# Shaping a minibinder against a Kluyveromyces glutaredoxin-like protein

The target, a glutaredoxin-like protein from Kluyveromyces: MFRNIRKFHSSKILYNISDVQLTLFSKQQCGLCDTAKSVMDQVLQKPDFKDCKYKVVDIMDPENKQWFDKYCFDVPVLHAHNIDNASEGKVEKLFHRFDEKKVQDLVVKIK

The starting binder, an 85-residue helical minibinder: MSKKLEEVLREVAEEMKERLRDNIEVVKSAKSEEELKEKYKMALAPFLENYLEEVGVDDEEIFEKYLEILLKEIEKFVKELLAQQ

In silico complex, binder last:
Amino acid sequence: MFRNIRKFHSSKILYNISDVQLTLFSKQQCGLCDTAKSVMDQVLQKPDFKDCKYKVVDIMDPENKQWFDKYCFDVPVLHAHNIDNASEGKVEKLFHRFDEKKVQDLVVKIK
Amino acid sequence: MSKKLEEVLREVAEEMKERLRDNIEVVKSAKSEEELKEKYKMALAPFLENYLEEVGVDDEEIFEKYLEILLKEIEKFVKELLAQQ
């Protein structure tokens, strides 16, 4: 009985990419950050991922002091979470070096 | 091989030292040694995880041992870096 509901429910929920927020924490004059931005551009050009929400946060901007305090030794850092749930325990993260596959796998985990 | 594991410690330490030098104003302006240590410990953990993954090591005891070694080395480096001011 409920097995059909699980199959239907699973396939529909897992593919709602537009509910994913991606946030790249970055700074100027950062080679790894430039590489990460290029990786993000490549991922977001692909049809399956183009509708993800995406923003870049400059940790050196004074308004972003909480992120500077957290990630000044770590940039680039990528966060992924569901736009409806930004609680810290629900945020998936990549640090320092990551390629297209790692980013895509991260997004799929959110679904 | 064992050379890969020794290289992990060297590479993680070198990268962390480079980031500390690039952010010397953060190091100089830290409110306490404990606050600063929490920041670079937070950074060291994912650095170490990434490098151990590259050499195929997934062993919690090795991770913890190496993290402690790195923390001691980075703490010494920070003290030396600040003494140069």
């Amino acid at each position: 009985m409920f097995r059909n509901i699980r199959k239907f429910h699973s396939s529909k929920i897992l593919y709602n990419i537009s509910d994913v927020q991606l946030t790249l924490f970055s700074k100027q004059q950062c080679g790894l950050c430039d590489t990460a931005k290029s990786v993000m551009d490549q991922v977001l050009q692909k049809p399956d991922f183009k509708d993800c929400k995406y923003k870049v946060v400059d940790i050196m901007d004074p308004e972003n002091k909480q992120w500077f305090d957290k990630y000044c030794f770590d940039v680039p850092v990528l966060h992924a979470h569901n736009i409806d749930n930004a609680s810290e325990g629900k945020v998936e993260k990549l640090f320092h070096r990551f390629d297209e596959k790692k980013v895509q796998d991260l997004v799929v985990k959110i679904k | 091989m064992s050379k890969k594991l020794e290289e992990v410690l060297r590479e993680v330490a070198e990268e962390m030292k480079e980031r500390l030098r690039d952010n010397i104003e953060v190091v100089k302006s830290a409110k306490s040694e404990e606050e600063l240590k929490e920041k670079y410990k937070m950074a060291l953990a994912p650095f170490l995880e990434n490098y151990l993954e590259e050499v195929g090591v997934d062993d919690e005891e090795i991770f913890e041992k190496y993290l402690e070694i790195l923390l001691k080395e980075i703490e010494k480096f920070v003290k030396e870096l600040l003494a140069q001011q």

The site centers on the target's Phe73, an aromatic loop residue that the binder surrounds with side chains from three helices. To one side lie the target's helical residues Phe68, Asp69 and Lys70; elsewhere along the interface are its Phe95, His96 and Arg97.

All structures and binding effects described here come from computation, not measurement. Each design edits the reference, meaning the best design so far, which is initially the starting binder. Edited positions always belong to the binder.

## Helix 3 and the loop after helix 1

The first design changes Lys39 to Trp, in helix 3. This probably leaves the binder holding the target far more tightly, and the model becomes the reference. Lysine packs against the target's Asp69 and Phe73 and forms a salt bridge with Asp69. Tryptophan trades that bridge for a hydrogen bond and extends the packing to the target's Phe68 and Cys72. Its broad indole ring seems suited to covering a nonpolar patch while serving a polar neighbor. The binder's Arg19 and Val27 also gain packing on Phe73, and its Glu35 pairs with the target's Lys65, although its Pro46 leaves the target's His96.

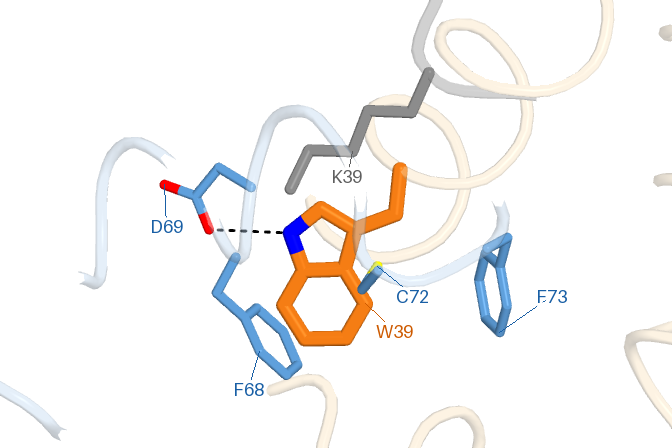
Lys39 to Trp beside the target's Phe68, Asp69, Cys72 and Phe73, with the old side chain gray, the new one orange and target residues blue. Throughout, dashed lines are the polar contacts of just the one model drawn; the discussion ignores those that don't recur across predictions.

With Trp39 changed to Tyr, the design is predicted to perform far worse than the reference. Tyrosine touches the same target residues and also hydrogen-bonds to Asp69, so its own contacts do not explain the drop. The binder's Glu35 loses its bridge to the target's Lys65, perhaps because the smaller ring seats the helix differently.

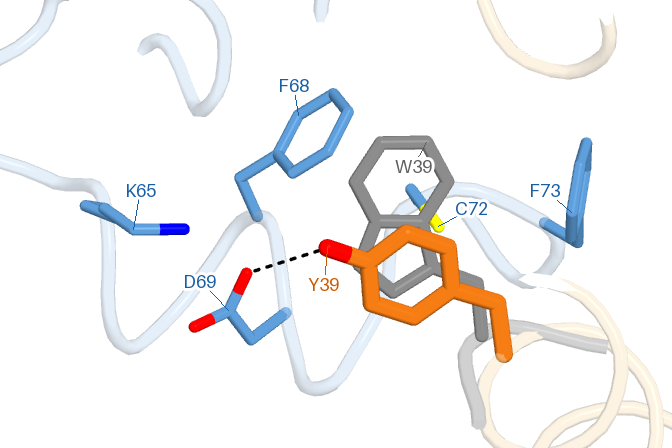
Trp39 to Tyr, with the target's Lys65, Phe68, Asp69, Cys72 and Phe73.

Changing Asn23 to Tyr, in the loop after helix 1, sharply lowers predicted affinity. In the reference, asparagine hydrogen-bonds to the target's Lys27 and rests against its Phe73. The tyrosine design yields no reliable binding arrangement; the ring may be too bulky here.

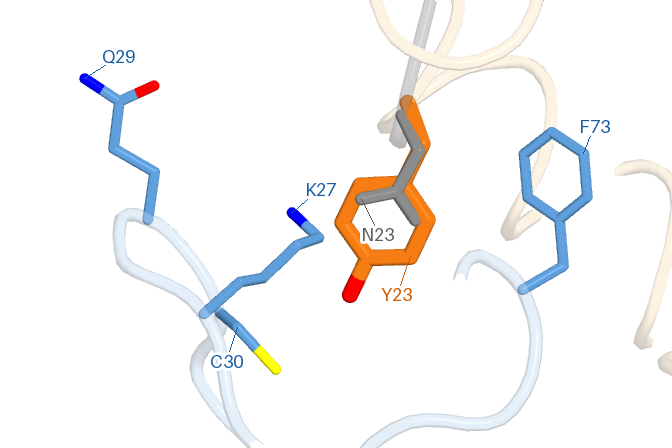
Asn23 to Tyr, laid onto the reference pose, near the target's Lys27, Gln29, Cys30 and Phe73.

Trp39 to Asn is expected to leave the binder much more loosely bound. Asparagine reaches only the target's Phe73, giving up Phe68, Cys72 and the hydrogen bond to Asp69. The binder's Glu35 bridge and Arg19 packing also go, while its Pro46 regains the target's His96. A short amide apparently cannot span this patch.

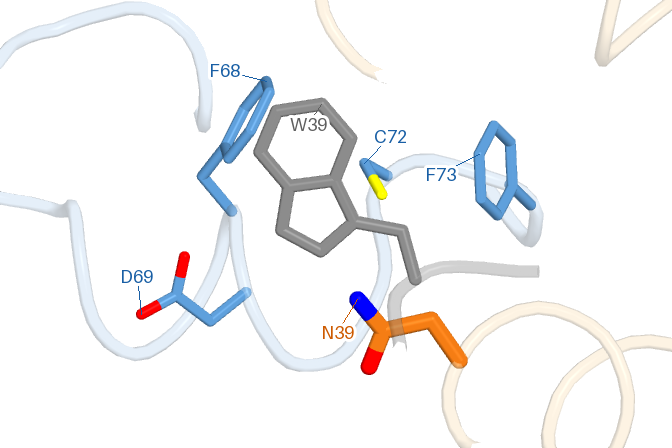
Trp39 to Asn, with the target's Phe68, Asp69, Cys72 and Phe73.

Further along helix 3, the Tyr40 to Arg form performs far worse than the reference in the prediction. Tyrosine packs against the target's Phe73, whereas with arginine the complex cannot be modelled with confidence. A charged, flexible chain is plausibly a poor wall for the pocket around that ring.

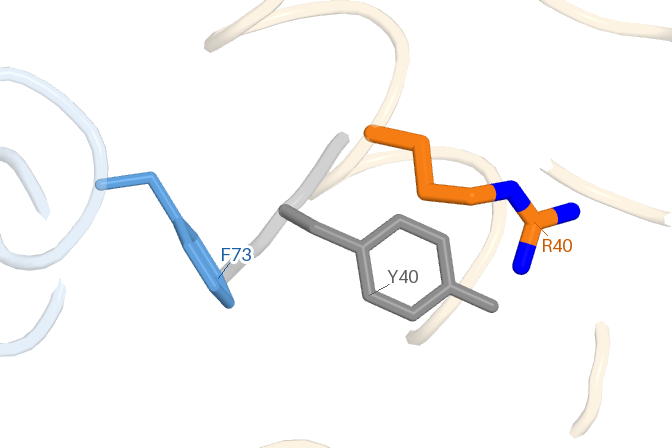
Tyr40 to Arg beside the target's Phe73.

Met42 to Asp lowers computed affinity. Methionine lies against the target's Lys70, while aspartate only grazes Asp69, Lys70 and Asp74. An acid might seem a natural partner for lysine, but no salt bridge forms, and the lost packing and neighboring target acids probably both count against it.

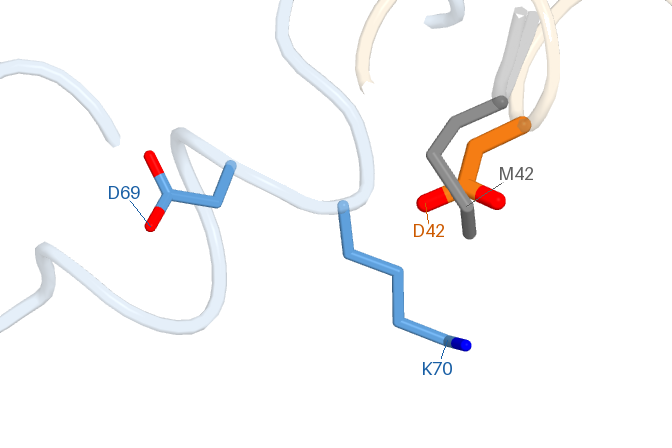
Met42 to Asp near the target's Asp69 and Lys70.

## The pocket around Phe73 and its neighbors

Leu20 to Met, in helix 1, is predicted to leave binding about as tight as before, so the reference keeps leucine. Both side chains pack on the target's Phe73, although the binder's Asn23 now loses that contact. A flexible nonpolar residue of similar size seems an adequate substitute.

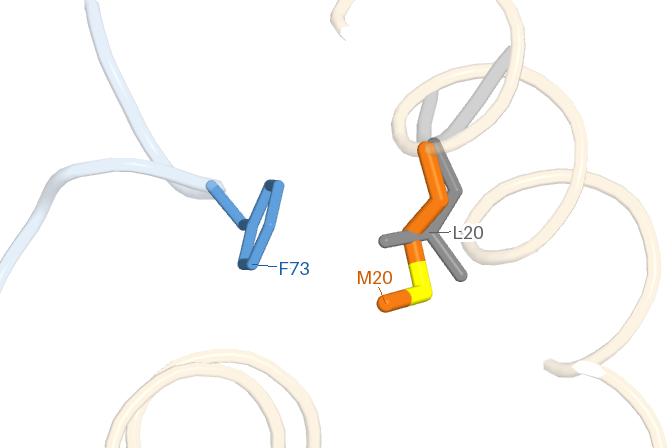
Leu20 to Met beside the target's Phe73.

The next design combines Trp39 to Met with Ala43 to Arg, and its predicted performance falls far below the reference. Methionine retains the target's Phe68 and Phe73 but loses Asp69 and Cys72. Arginine keeps alanine's contact with Phe73 and adds a salt bridge to the target's Asp74. Meanwhile, the bridges from binder Glu15 to target Arg97 and from binder Glu35 to target Lys65 disappear. The new charge pair does not rescue the design, but the edits cannot be judged separately.

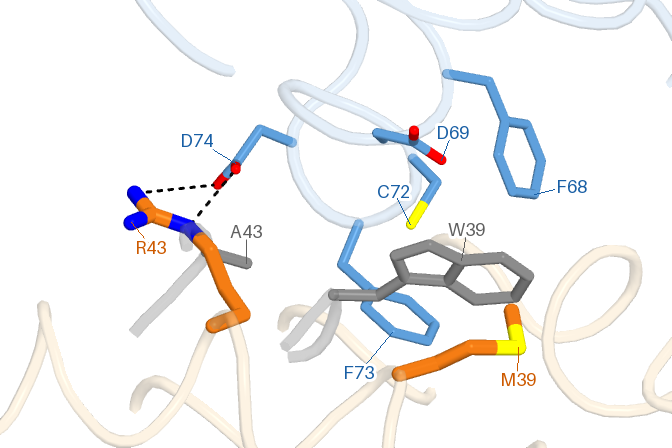
Trp39 to Met and Ala43 to Arg, with the target's Phe68, Asp69, Cys72, Phe73 and Asp74.

Phe47 to Tyr, in helix 3, reduces expected affinity. Either ring packs against the target's His96, so the contacts offer no clear explanation. One possibility is that the added hydroxyl is partly buried without a partner.

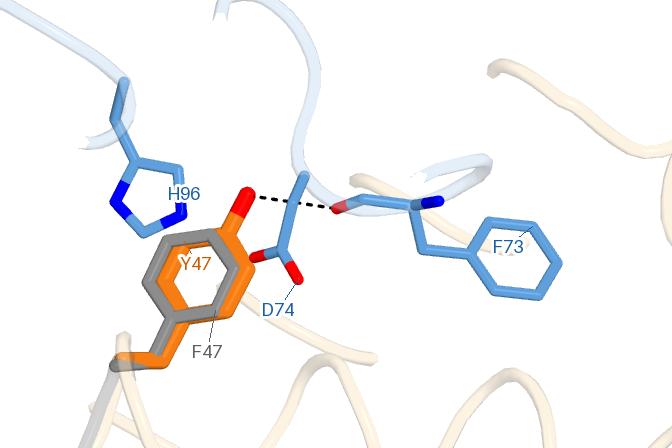
Phe47 to Tyr, with the target's Phe73, Asp74 and His96.

Leu20 to Phe probably leaves the binder far less tightly bound. Where leucine packs on the target's Phe73, the phenylalanine design has no dependable modelled pose. Since methionine is tolerated, the likely problem is the size and rigidity of the ring.

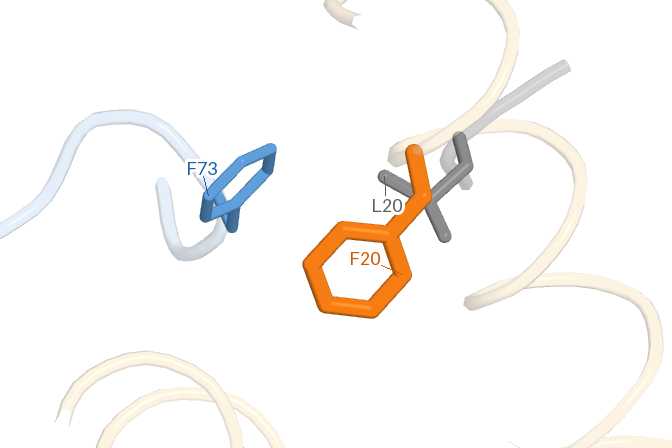
Leu20 to Phe beside the target's Phe73.

A design with both Glu15 to Tyr, in helix 1, and Asn23 to Trp is computed to perform far worse than the reference. It removes the acid that pairs with the target's Arg97 and the amide that contacts its Lys27 and Phe73, and no convincing pose emerges. The result fits the earlier trouble with a ring at position 23, though either edit could contribute.

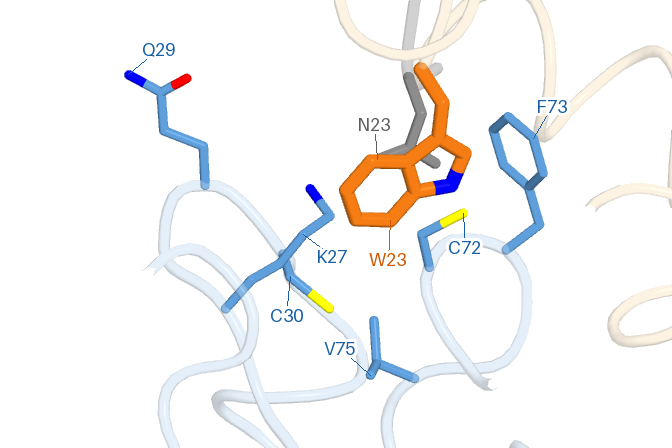
Asn23 to Trp, laid onto the reference pose, near the target's Lys27, Cys72, Phe73 and Val75.

Together, Val27 to Phe, in helix 2, and Trp39 to His greatly lower predicted affinity. Position 27 moves its contact from the target's Phe73 to Phe68 and Cys72. Histidine still packs on Asp69, Cys72 and Phe73 and hydrogen-bonds to the Asp69 backbone, but misses Phe68. The binder's Asn23 and Val26 slip off Phe73 and its Glu35 bridge breaks, although its Asn50 gains a bond to the backbone of the target's Phe95. The pair seems to loosen the pocket.

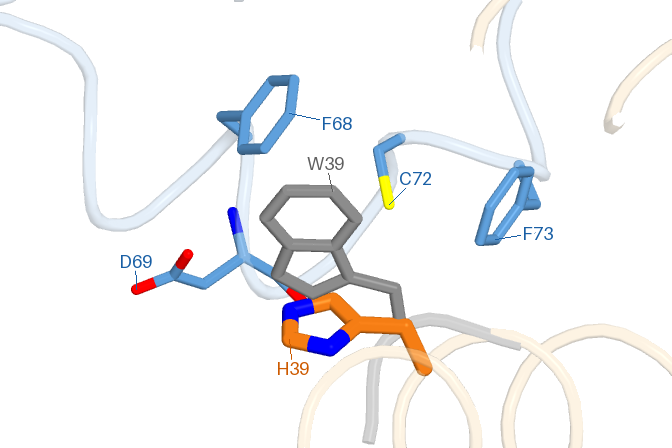
Trp39 to His, with the target's Phe68, Asp69, Cys72 and Phe73.

Ser29 to Asp, in helix 2, combined with Tyr40 to Asp, is expected to leave binding much weaker. Serine only brushes the target's Phe68, and its replacement makes no lasting contact. Aspartate at 40 scarcely reaches the target's Phe73, and the binder's Arg19 stops packing there too. Losing the tyrosine is a plausible cause, given the arginine result, but this design does not isolate it.

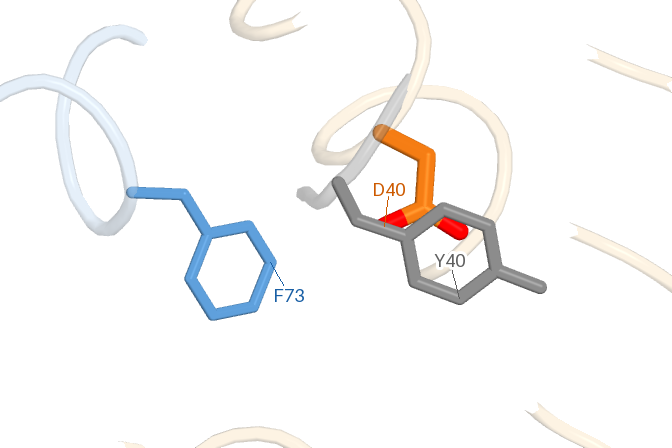
Tyr40 to Asp beside the target's Phe73.

## The flanks of the interface

The Asn50 to Glu form, edited in helix 3, is predicted to outperform the reference and replaces it. In the Trp39 background, asparagine makes only glancing contact with the target's His96. Glutamate both packs against it and hydrogen-bonds to it, probably because the longer side chain brings an acceptor within easy reach of the imidazole.

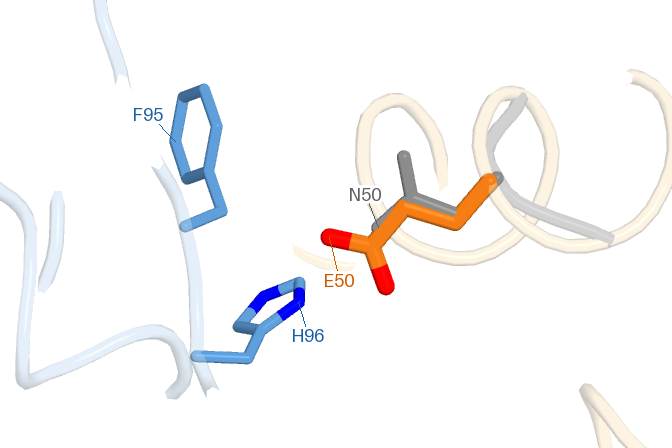
Asn50 to Glu, with the target's Phe95 and His96.

With this new baseline, Arg19 to Lys, in helix 1, lowers modelled affinity. Arginine hydrogen-bonds to the backbone at the target's Phe73 and Val75, despite sitting near the like-charged Arg97. Lysine merely packs on Phe73. The charge is conserved, so the value of arginine seems to lie in its guanidinium group, which can donate hydrogen bonds across a wider span.

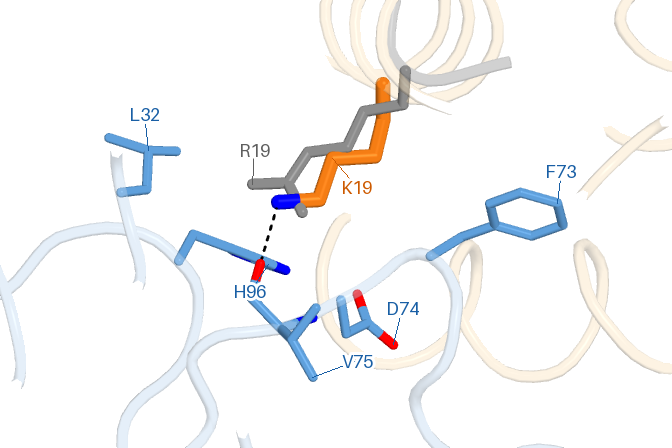
Arg19 to Lys, with the target's Phe73, Asp74, Val75 and His96.

Val26 to Ile, in helix 2, together with Pro46 to Asn, in helix 3, is predicted to leave the binder more tightly bound, and both edits enter the reference. Isoleucine keeps valine's contacts with the target's Phe68, Cys72 and Phe73 and also reaches its Lys27 and Met60. Asparagine keeps proline's contact with the target's Phe95 and adds packing and a hydrogen bond to Asp74. Fuller packing and the new polar contact may both help; their shares are unknown.

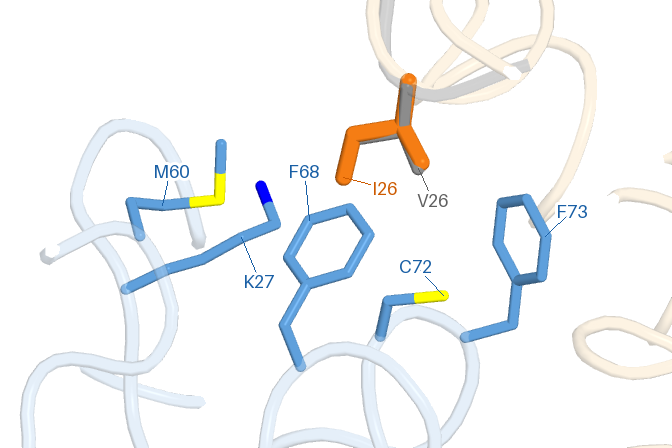
Val26 to Ile, with the target's Lys27, Met60, Phe68, Cys72 and Phe73.

The Glu6 to Arg form, edited in helix 1, is computed to perform about on a par with the reference and is not retained. Neither residue makes sustained contact with the target, which probably explains why reversing the charge matters so little.

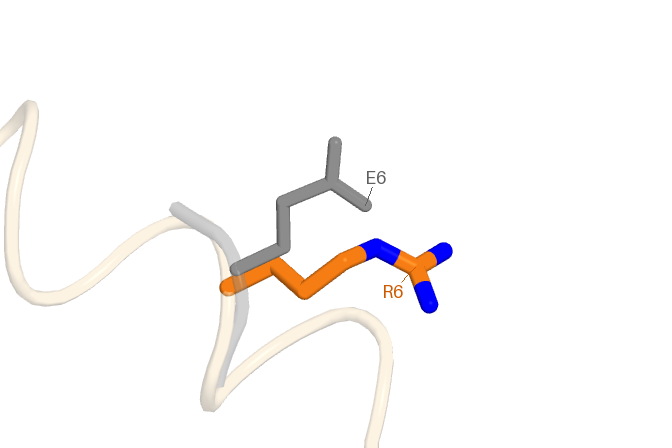
Glu6 to Arg, with no target residue close enough to be drawn.

## What the target asks of a binder

The best design carries Val26 to Ile, Lys39 to Trp, Pro46 to Asn and Asn50 to Glu. Its interface is modelled with confidence, and it is predicted to bind far better than the starting binder.

Its sequence: MSKKLEEVLREVAEEMKERLRDNIEIVKSAKSEEELKEWYKMALANFLEEYLEEVGVDDEEIFEKYLEILLKEIEKFVKELLAQQ

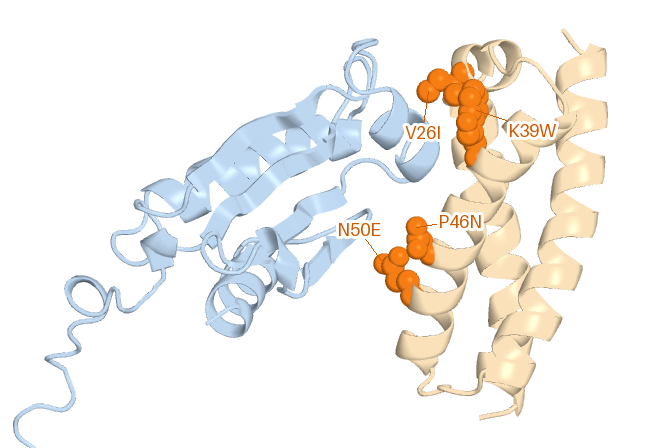
The final complex, with the target pale blue, the binder pale orange and the side chains that differ from the start as orange spheres.

The predictions favor a close-fitting, largely nonpolar pocket for the target's Phe73, lined by the binder's Met16, Leu20, Ile26, Val27, Leu36, Trp39, Tyr40 and Ala43. At position 39 they favor tryptophan, which covers the target's Phe68 and Cys72 while hydrogen-bonding to Asp69. Position 20 accepts leucine or methionine, and position 23 does best with its compact asparagine.

Around this pocket, the favored binder offers Arg19 to the target's loop backbone, Met42 to its Lys70, and Phe47 and Glu50 to its His96. It also keeps Glu15 and Glu35 paired with the target's Arg97 and Lys65. Ile26 and Asn46, the latter bonding to the target's Asp74, are supported only as a pair.

The predictions argue against smaller residues at 39, aromatic rings at 20 or 23, charges at 40, aspartate at 42, lysine at 19 and tyrosine at 47. Even seemingly conservative edits can be costly on this surface, where shape and hydrogen-bond geometry appear to matter more than charge alone.